# Tuning a minibinder against a bacterial DUF4143 protein

The target was a bacterial DUF4143 domain-containing protein, or possibly one domain of it.

Target sequence: MIGKSWEAMVVETLLRGFHSLGVALEYYHYRTSGGAEVDLVLEGKFGLVPIEIKYGQQVSLKDLRGIRDFIKERDCRLGFVISNDEHVRRYDEKLIGIPCGCL

Starting minibinder: QDEEEFFRRFFRFENENENEDEDEEIARLLYVIYRASRRIRKGKNREAARREFMRALISLLIALLA

Computed backbone of the complex, before any changes:
Amino acid sequence: MIGKSWEAMVVETLLRGFHSLGVALEYYHYRTSGGAEVDLVLEGKFGLVPIEIKYGQQVSLKDLRGIRDFIKERDCRLGFVISNDEHVRRYDEKLIGIPCGCL
Amino acid sequence: QDEEEFFRRFFRFENENENEDEDEEIARLLYVIYRASRRIRKGKNREAARREFMRALISLLIALLA
């Protein structure tokens, strides 16, 4: 319940920022029949940028499986994890965690 | 400055080809994101630091144009 509203607020904040700078993009929620899921995928001339949005300070390896698979399968250049963590972190070669409090 | 170089090296991973200028721009923007996040966490000038963070994040997406 809280997680859905919070996730929507994070998405809205991001999209408002992009709109203010005139960045043309599309966005969607990604889910396969096999259960792989990525909360938000940004698509534009910059390619595909997957974003995992996790309410909580701890992000488990299980939380990251879908986004890591997406990055590998689509050869994405970067992906992000937005959470209640207090620090910017690197979870993987192409996966950067950022605090929601920075938005 | 050592932190900025760390991020630059960290993101020069597998791109051995002709996109070195893009990788440096991406690394530079990730450093700005990192630095702004520290300012926000410390609480000093938080509104300005948040704007810097968001601008850098958006600039990073623009830099991914290839």

All structures and binding effects described here came from computer prediction, not laboratory measurement.

## Design 1

The binder received alanine in place of Phe10, aspartate in place of Glu14, glutamine in place of Leu61 and lysine in place of Leu65. Phe10 had touched the target's Arg90, Glu14 nothing consistently, and the leucines a patch around its Phe46. Should these mutations be adopted, the prediction ran, the target would be held more weakly. No reliable pose emerged. Polar side chains probably suited that greasy patch poorly.

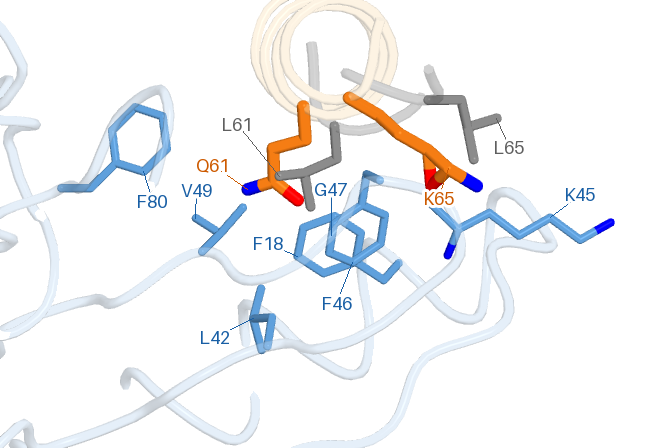
Gln61 and Lys65 near the target's Phe18, Lys45 and Phe46, with old side chains gray, new ones orange and target residues blue. Throughout, dashed lines are the polar contacts of just the one model drawn; the discussion ignores those that don't recur across predictions.

## Design 2

Aspartate went in place of Phe10, the binder's contact with target Arg90, and valine in place of Ser37, which grazed target Val88 and Cys102. As a variant of the starting design, this was a weaker predicted binder. Its placement was uncertain, so contacts could not explain why.

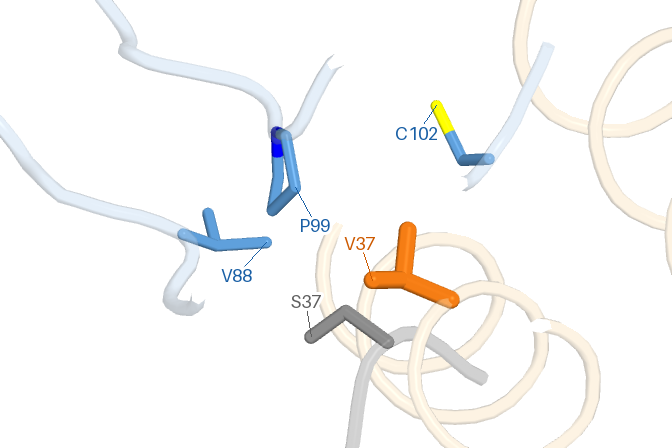
Valine in place of Ser37, near the target's Val88, Pro99 and Cys102.

## Design 3

This design had asparagine in place of Phe13, which lay against target Glu93, and phenylalanine in place of Leu64, which met target Phe46 and Arg77. Introducing the pair brought a predicted decline in binding. Without a dependable pose, lost packing at 13 and crowding at 64 both remained possible.

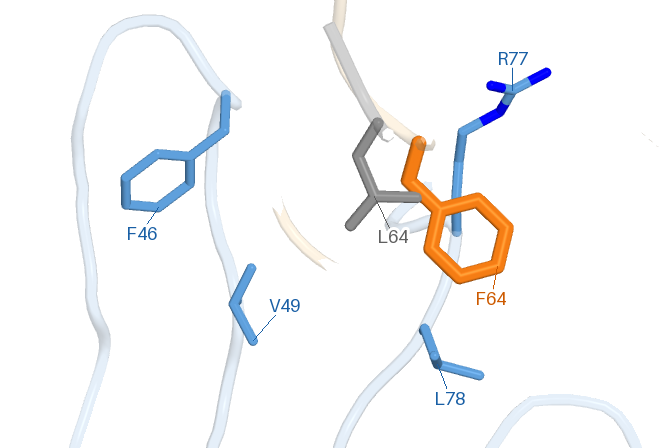
Phenylalanine in place of Leu64, beside the target's Phe46, Val49, Arg77 and Leu78.

## Design 4

Tryptophan went in place of both Ile33, which brushed target Val88 and Ile98, and Ile58, which rested on target Phe18 and Leu21. In this variant, predicted recognition of the target was far poorer. The model found no convincing arrangement, perhaps because one or both rings were too bulky.

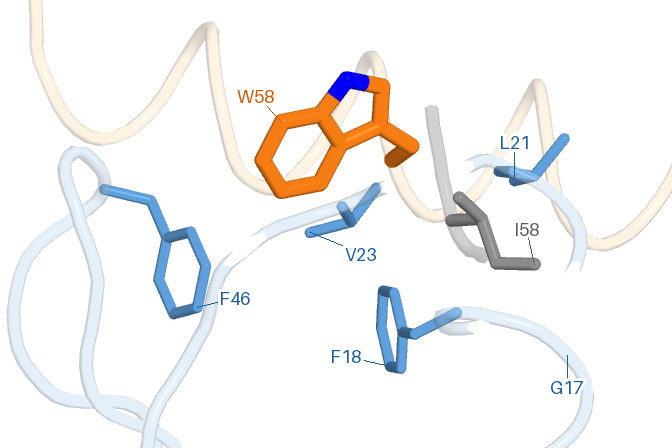
Tryptophan in place of Ile58, by the target's Gly17, Phe18 and Leu21.

## Design 5

Next came tyrosine in place of Phe53 and glutamine in place of Ala66. Phe53, in the binder's third helix, had nestled against target Ile98, Cys102 and Leu103, while terminal Ala66 skimmed target Lys45. Against the starting design, these mutations were predicted to make a better binder, and it became the current lead.

The pose shifted. Tyr53 hydrogen-bonded to the backbone of target Pro99 and lay against Cys100 and Gly101, whereas Gln66 only grazed target Arg77. Tyrosine seemed the likelier contributor, since it kept a ring for packing and added a hydroxyl for the target's terminal loop.

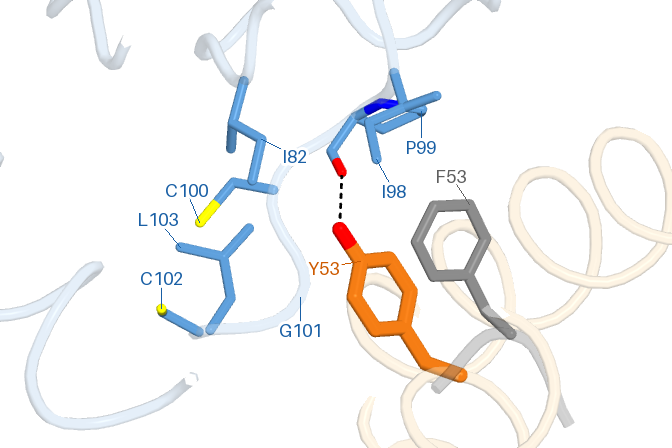
Tyrosine in place of Phe53, among the target's Ile98, Pro99, Cys100 and Gly101.

## Design 6

Leucine went in place of Glu22, a loop residue salt-bridged to target Arg77, and asparagine in place of Leu29, which had no lasting target contact. Should both be adopted, the model indicated, the target would be held more tightly, so they were carried forward.

Leu22 leaned on target Arg90, and Asn29 stayed clear. In the binder's first helix, Phe6 and Phe10 took over contact with target Val88. Arginine's hydrocarbon stem offers a packing surface, which may have repaid the lost salt bridge.

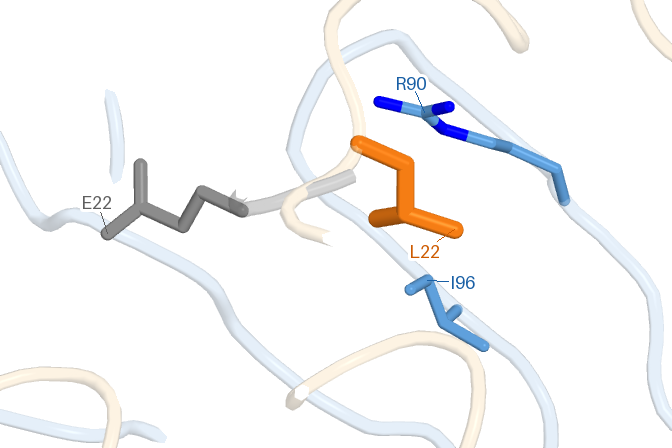
Leucine in place of Glu22 near the target's Arg90 and Ile96, with the old binder laid onto the new pose.

## Design 7

The mutations were phenylalanine in place of Leu64, which now touched target Leu78 and hydrogen-bonded through the backbone with Arg77, and glutamate in place of Gln66, at the fringe of that arginine. As a variant of the current lead, this was a weaker predicted binder.

Phe64 kept those contacts, and Glu66 still only skimmed Arg77. Binder Ile26 lost target Leu78, possibly displaced by the ring, but the contacts gave no clear explanation.

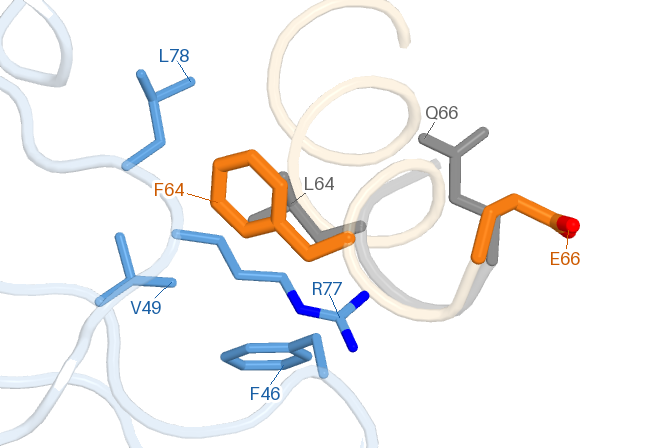
Phenylalanine in place of Leu64 and glutamate in place of Gln66, near the target's Phe46, Arg77 and Leu78.

## Design 8

Methionine went in place of Arg55 and aspartate in place of Gln66, residues that had only brushed target Leu21 and Arg77, respectively. Introducing them produced essentially no shift in predicted binding, and neither was kept.

Met55 settled against Leu21 and Asp66 formed a salt bridge with Arg77, while binder Phe10 lost packing against target Arg90. New contacts at the rim apparently added little overall.

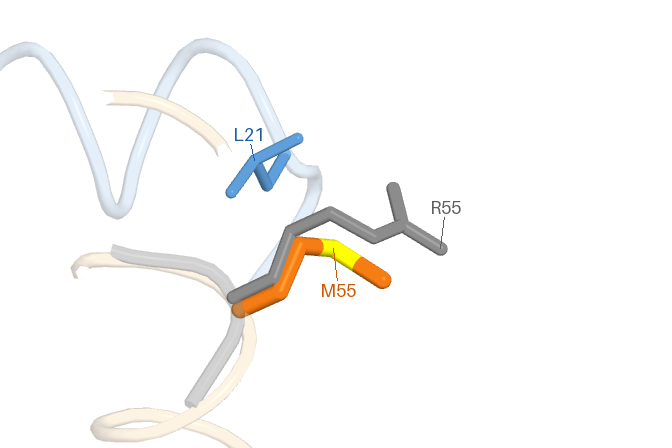
Methionine in place of Arg55, next to the target's Leu21.

## Design 9

This design had threonine in place of Phe11, by now only glancing off target Arg90, and isoleucine in place of Arg51, which made no regular contact. In this variant, predicted recognition was intact, and the current lead stood. Neither new residue engaged the target, suggesting that both old side chains were dispensable.

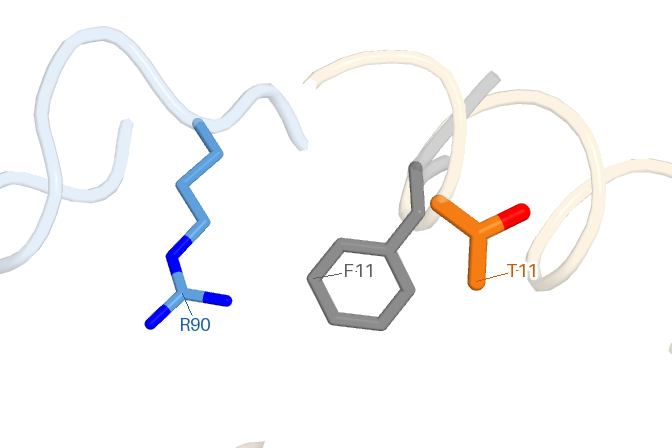
Threonine in place of Phe11, near the target's Arg90.

## Design 10

The binder took leucine in place of Glu14, arginine in place of Glu18, glutamine in place of Leu30 and lysine in place of Arg51. Only Glu14 and Leu30 had steady partners, the target's Arg90 and Ile96, respectively. Against the current lead, the set was predicted to leave a far poorer binder. No trustworthy pose was found. A polar amide facing hydrophobic Ile96 was one plausible cause.

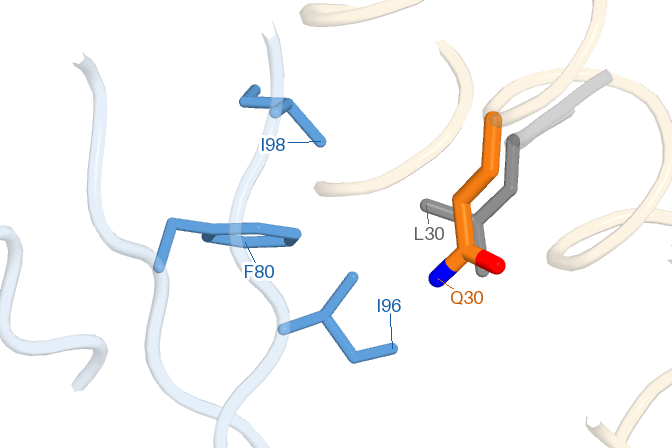
Glutamine in place of Leu30, facing the target's Phe80, Ile96 and Ile98.

## Design 11

Arginine went in place of Phe10, isoleucine in place of Phe11, glycine in place of Asn17 and glutamate in place of Tyr34. Phe10 had covered the target's Val88 to Arg90 and Ile96, Phe11 had grazed Arg90, and Tyr34 had rested on His87. Asn17 had no steady partner. Should these be adopted, a tighter hold on the target was predicted, and all joined the current lead.

Arg10 and Glu34 both hydrogen-bonded to the backbone of target Val88, Ile11 made a backbone hydrogen bond with target Arg90, and Gly17 remained free. This stretch of the target seemed to reward polar partners for its exposed backbone, though no single mutation could be credited.

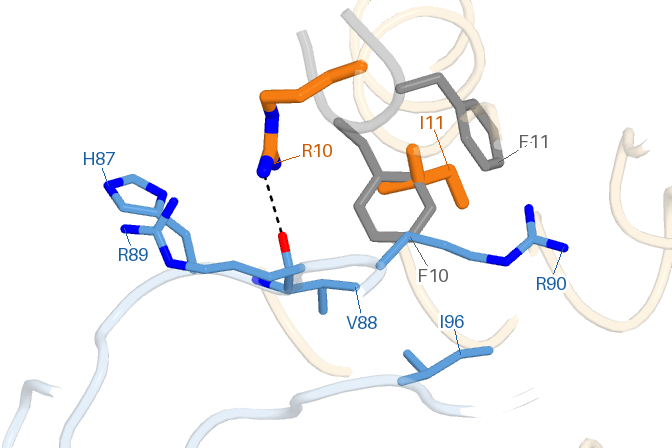
Arginine in place of Phe10 and isoleucine in place of Phe11, along the target's Val88, Arg89 and Arg90.

## Design 12

Isoleucine went in place of both Glu34, the partner of target His87 and Val88, and Leu61, which sat against target Phe18, Phe46 and Val49. Relative to the current lead, this variant was a much weaker predicted binder.

The pose moved. Ile34 touched Val88 but had no side-chain group for hydrogen bonding, and binder Arg10 and Ile11 lost their hydrogen bonds too. Ile61 met target Phe18 and Leu42. The broken polar network probably mattered, and isoleucine's earlier branching may also have fitted badly at 61.

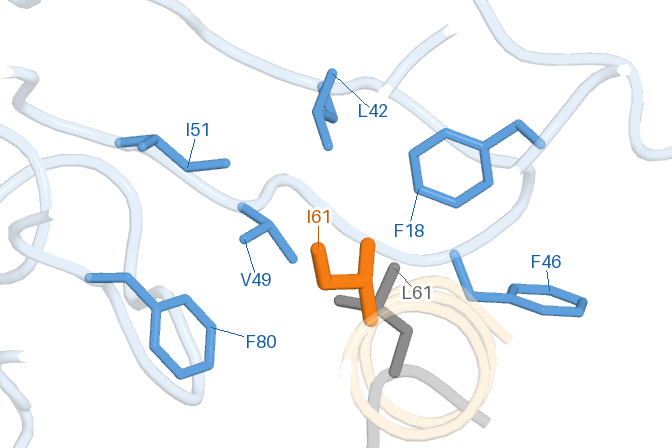
Isoleucine in place of Leu61, among the target's Phe18, Leu42, Phe46 and Val49.

## Design 13

The mutations were aspartate in place of Asn15, tyrosine in place of Ala27 and leucine in place of Ile58. Only Ile58 had consistently touched the target, at Phe18, Leu21 and Val23. Introducing them brought a predicted improvement in binding, and they were kept.

Leu58 lay on the target helix at Gly17, Phe18 and Leu21, perhaps filling the hollow left by glycine. Tyr27 skimmed target Arg90, and Asp15 stayed clear. Binder Asp21 and Asp23 gained salt bridges to target Arg90 and Arg77, and binder Glu20 no longer sat close to the like-charged target Glu93, so loop electrostatics may also have helped.

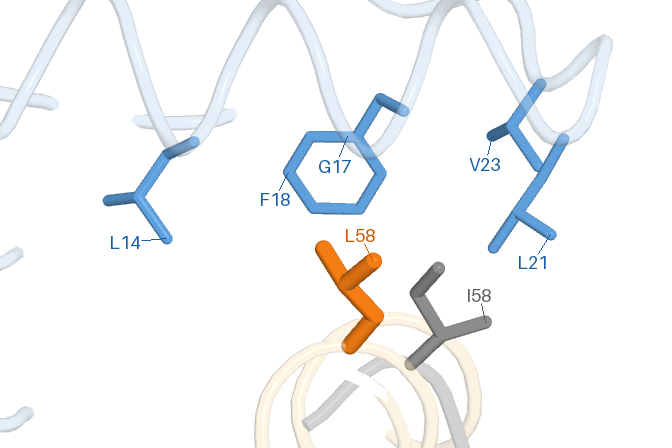
Leucine in place of Ile58, against the target's Gly17, Phe18 and Leu21.

## Design 14

Phenylalanine went in place of Arg10 and Leu64, tyrosine in place of Leu30, and tryptophan in place of Ser37. On the target, Arg10 had bonded to Val88, Leu30 had met Ile96 and Ile98, Ser37 had touched Pro99, and Leu64 had contacted Val49, Arg77, Leu78 and Phe80. In this variant, predicted recognition was far poorer. With no credible pose, overcrowding by the rings was only a reasonable guess.

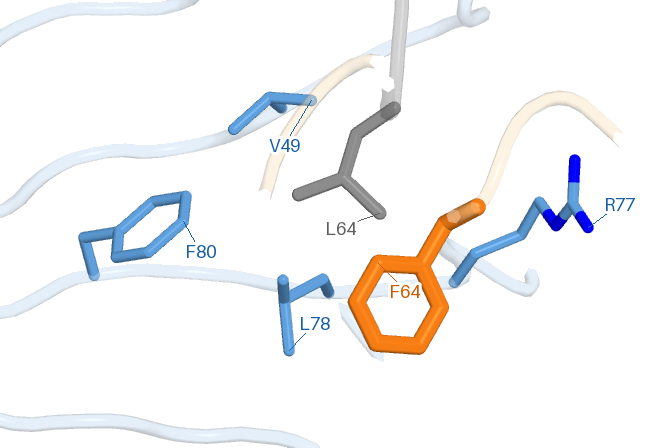
Phenylalanine in place of Leu64, near the target's Val49, Arg77, Leu78 and Phe80.

## Design 15

Threonine went in place of Val32 and alanine in place of Lys42, second-helix positions without stable target contacts. Against the current lead, the pair was predicted to leave binding about unchanged, and was not retained. Both stayed off the interface, which likely explained the indifference.

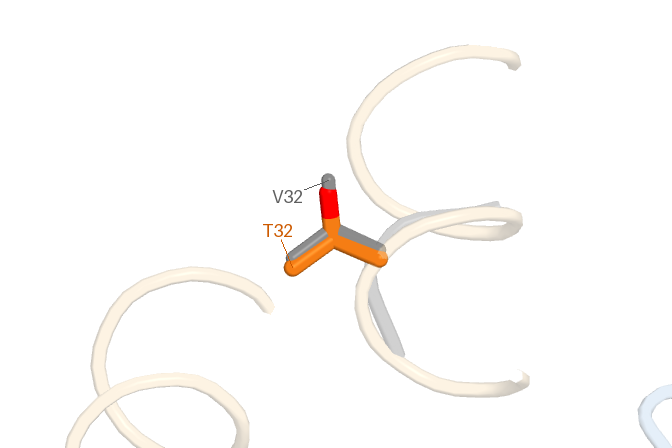
Threonine in place of Val32, with no target residue close enough to draw.

## Design 16

This design carried asparagine in place of Gln1 and lysine in place of Glu14, neither then in steady contact with the target. Should they be adopted, the target was expected to be held about equally tightly, so the current lead remained. Neither found a partner, which probably made the charge reversal tolerable, although binder Leu30 lost touch with target Ile98.

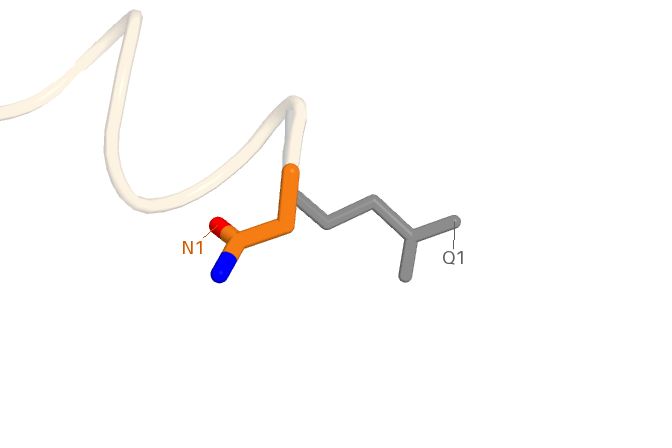
Asparagine in place of Gln1, with no target residue near enough to show.

## What this target wants

The best was design 13, which accumulated the mutations of designs 5, 6, 11 and 13. It had a confidently modelled interface and was predicted to bind far better than the start.

Final sequence: QDEEEFFRRRIRFEDEGENEDLDEEIYRNLYVIERASRRIRKGKNREAARREYMRALLSLLIALLQ

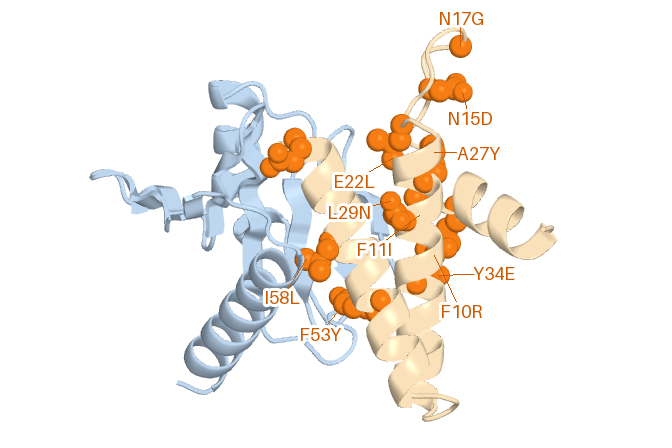
The final complex, with the target pale blue, the binder pale orange and side chains changed from the start as orange spheres.

The predictions favored leucines at binder positions 58, 61, 64 and 65, covering the target's hydrophobic surface around Phe18, Val49 and Phe80. They also favored Tyr53, bonded to the backbone of target Pro99, and aliphatic Leu30 and Ile33 against target Ile98, with small Ser37 nearby.

Along the target's His87 to Arg90, they favored hydrogen-bonding side chains at binder positions 10 and 34. In the binder's loop, Leu22 packed against target Arg90, flanked by aspartates paired with the target's arginines.

The predictions argued against aromatic rings at binder positions 30, 33, 37, 58 and 64, polar residues at 30, 61 and 65, and isoleucine at 34 or 61. Because mutations always came in groups, these preferences remained inferences about individual positions.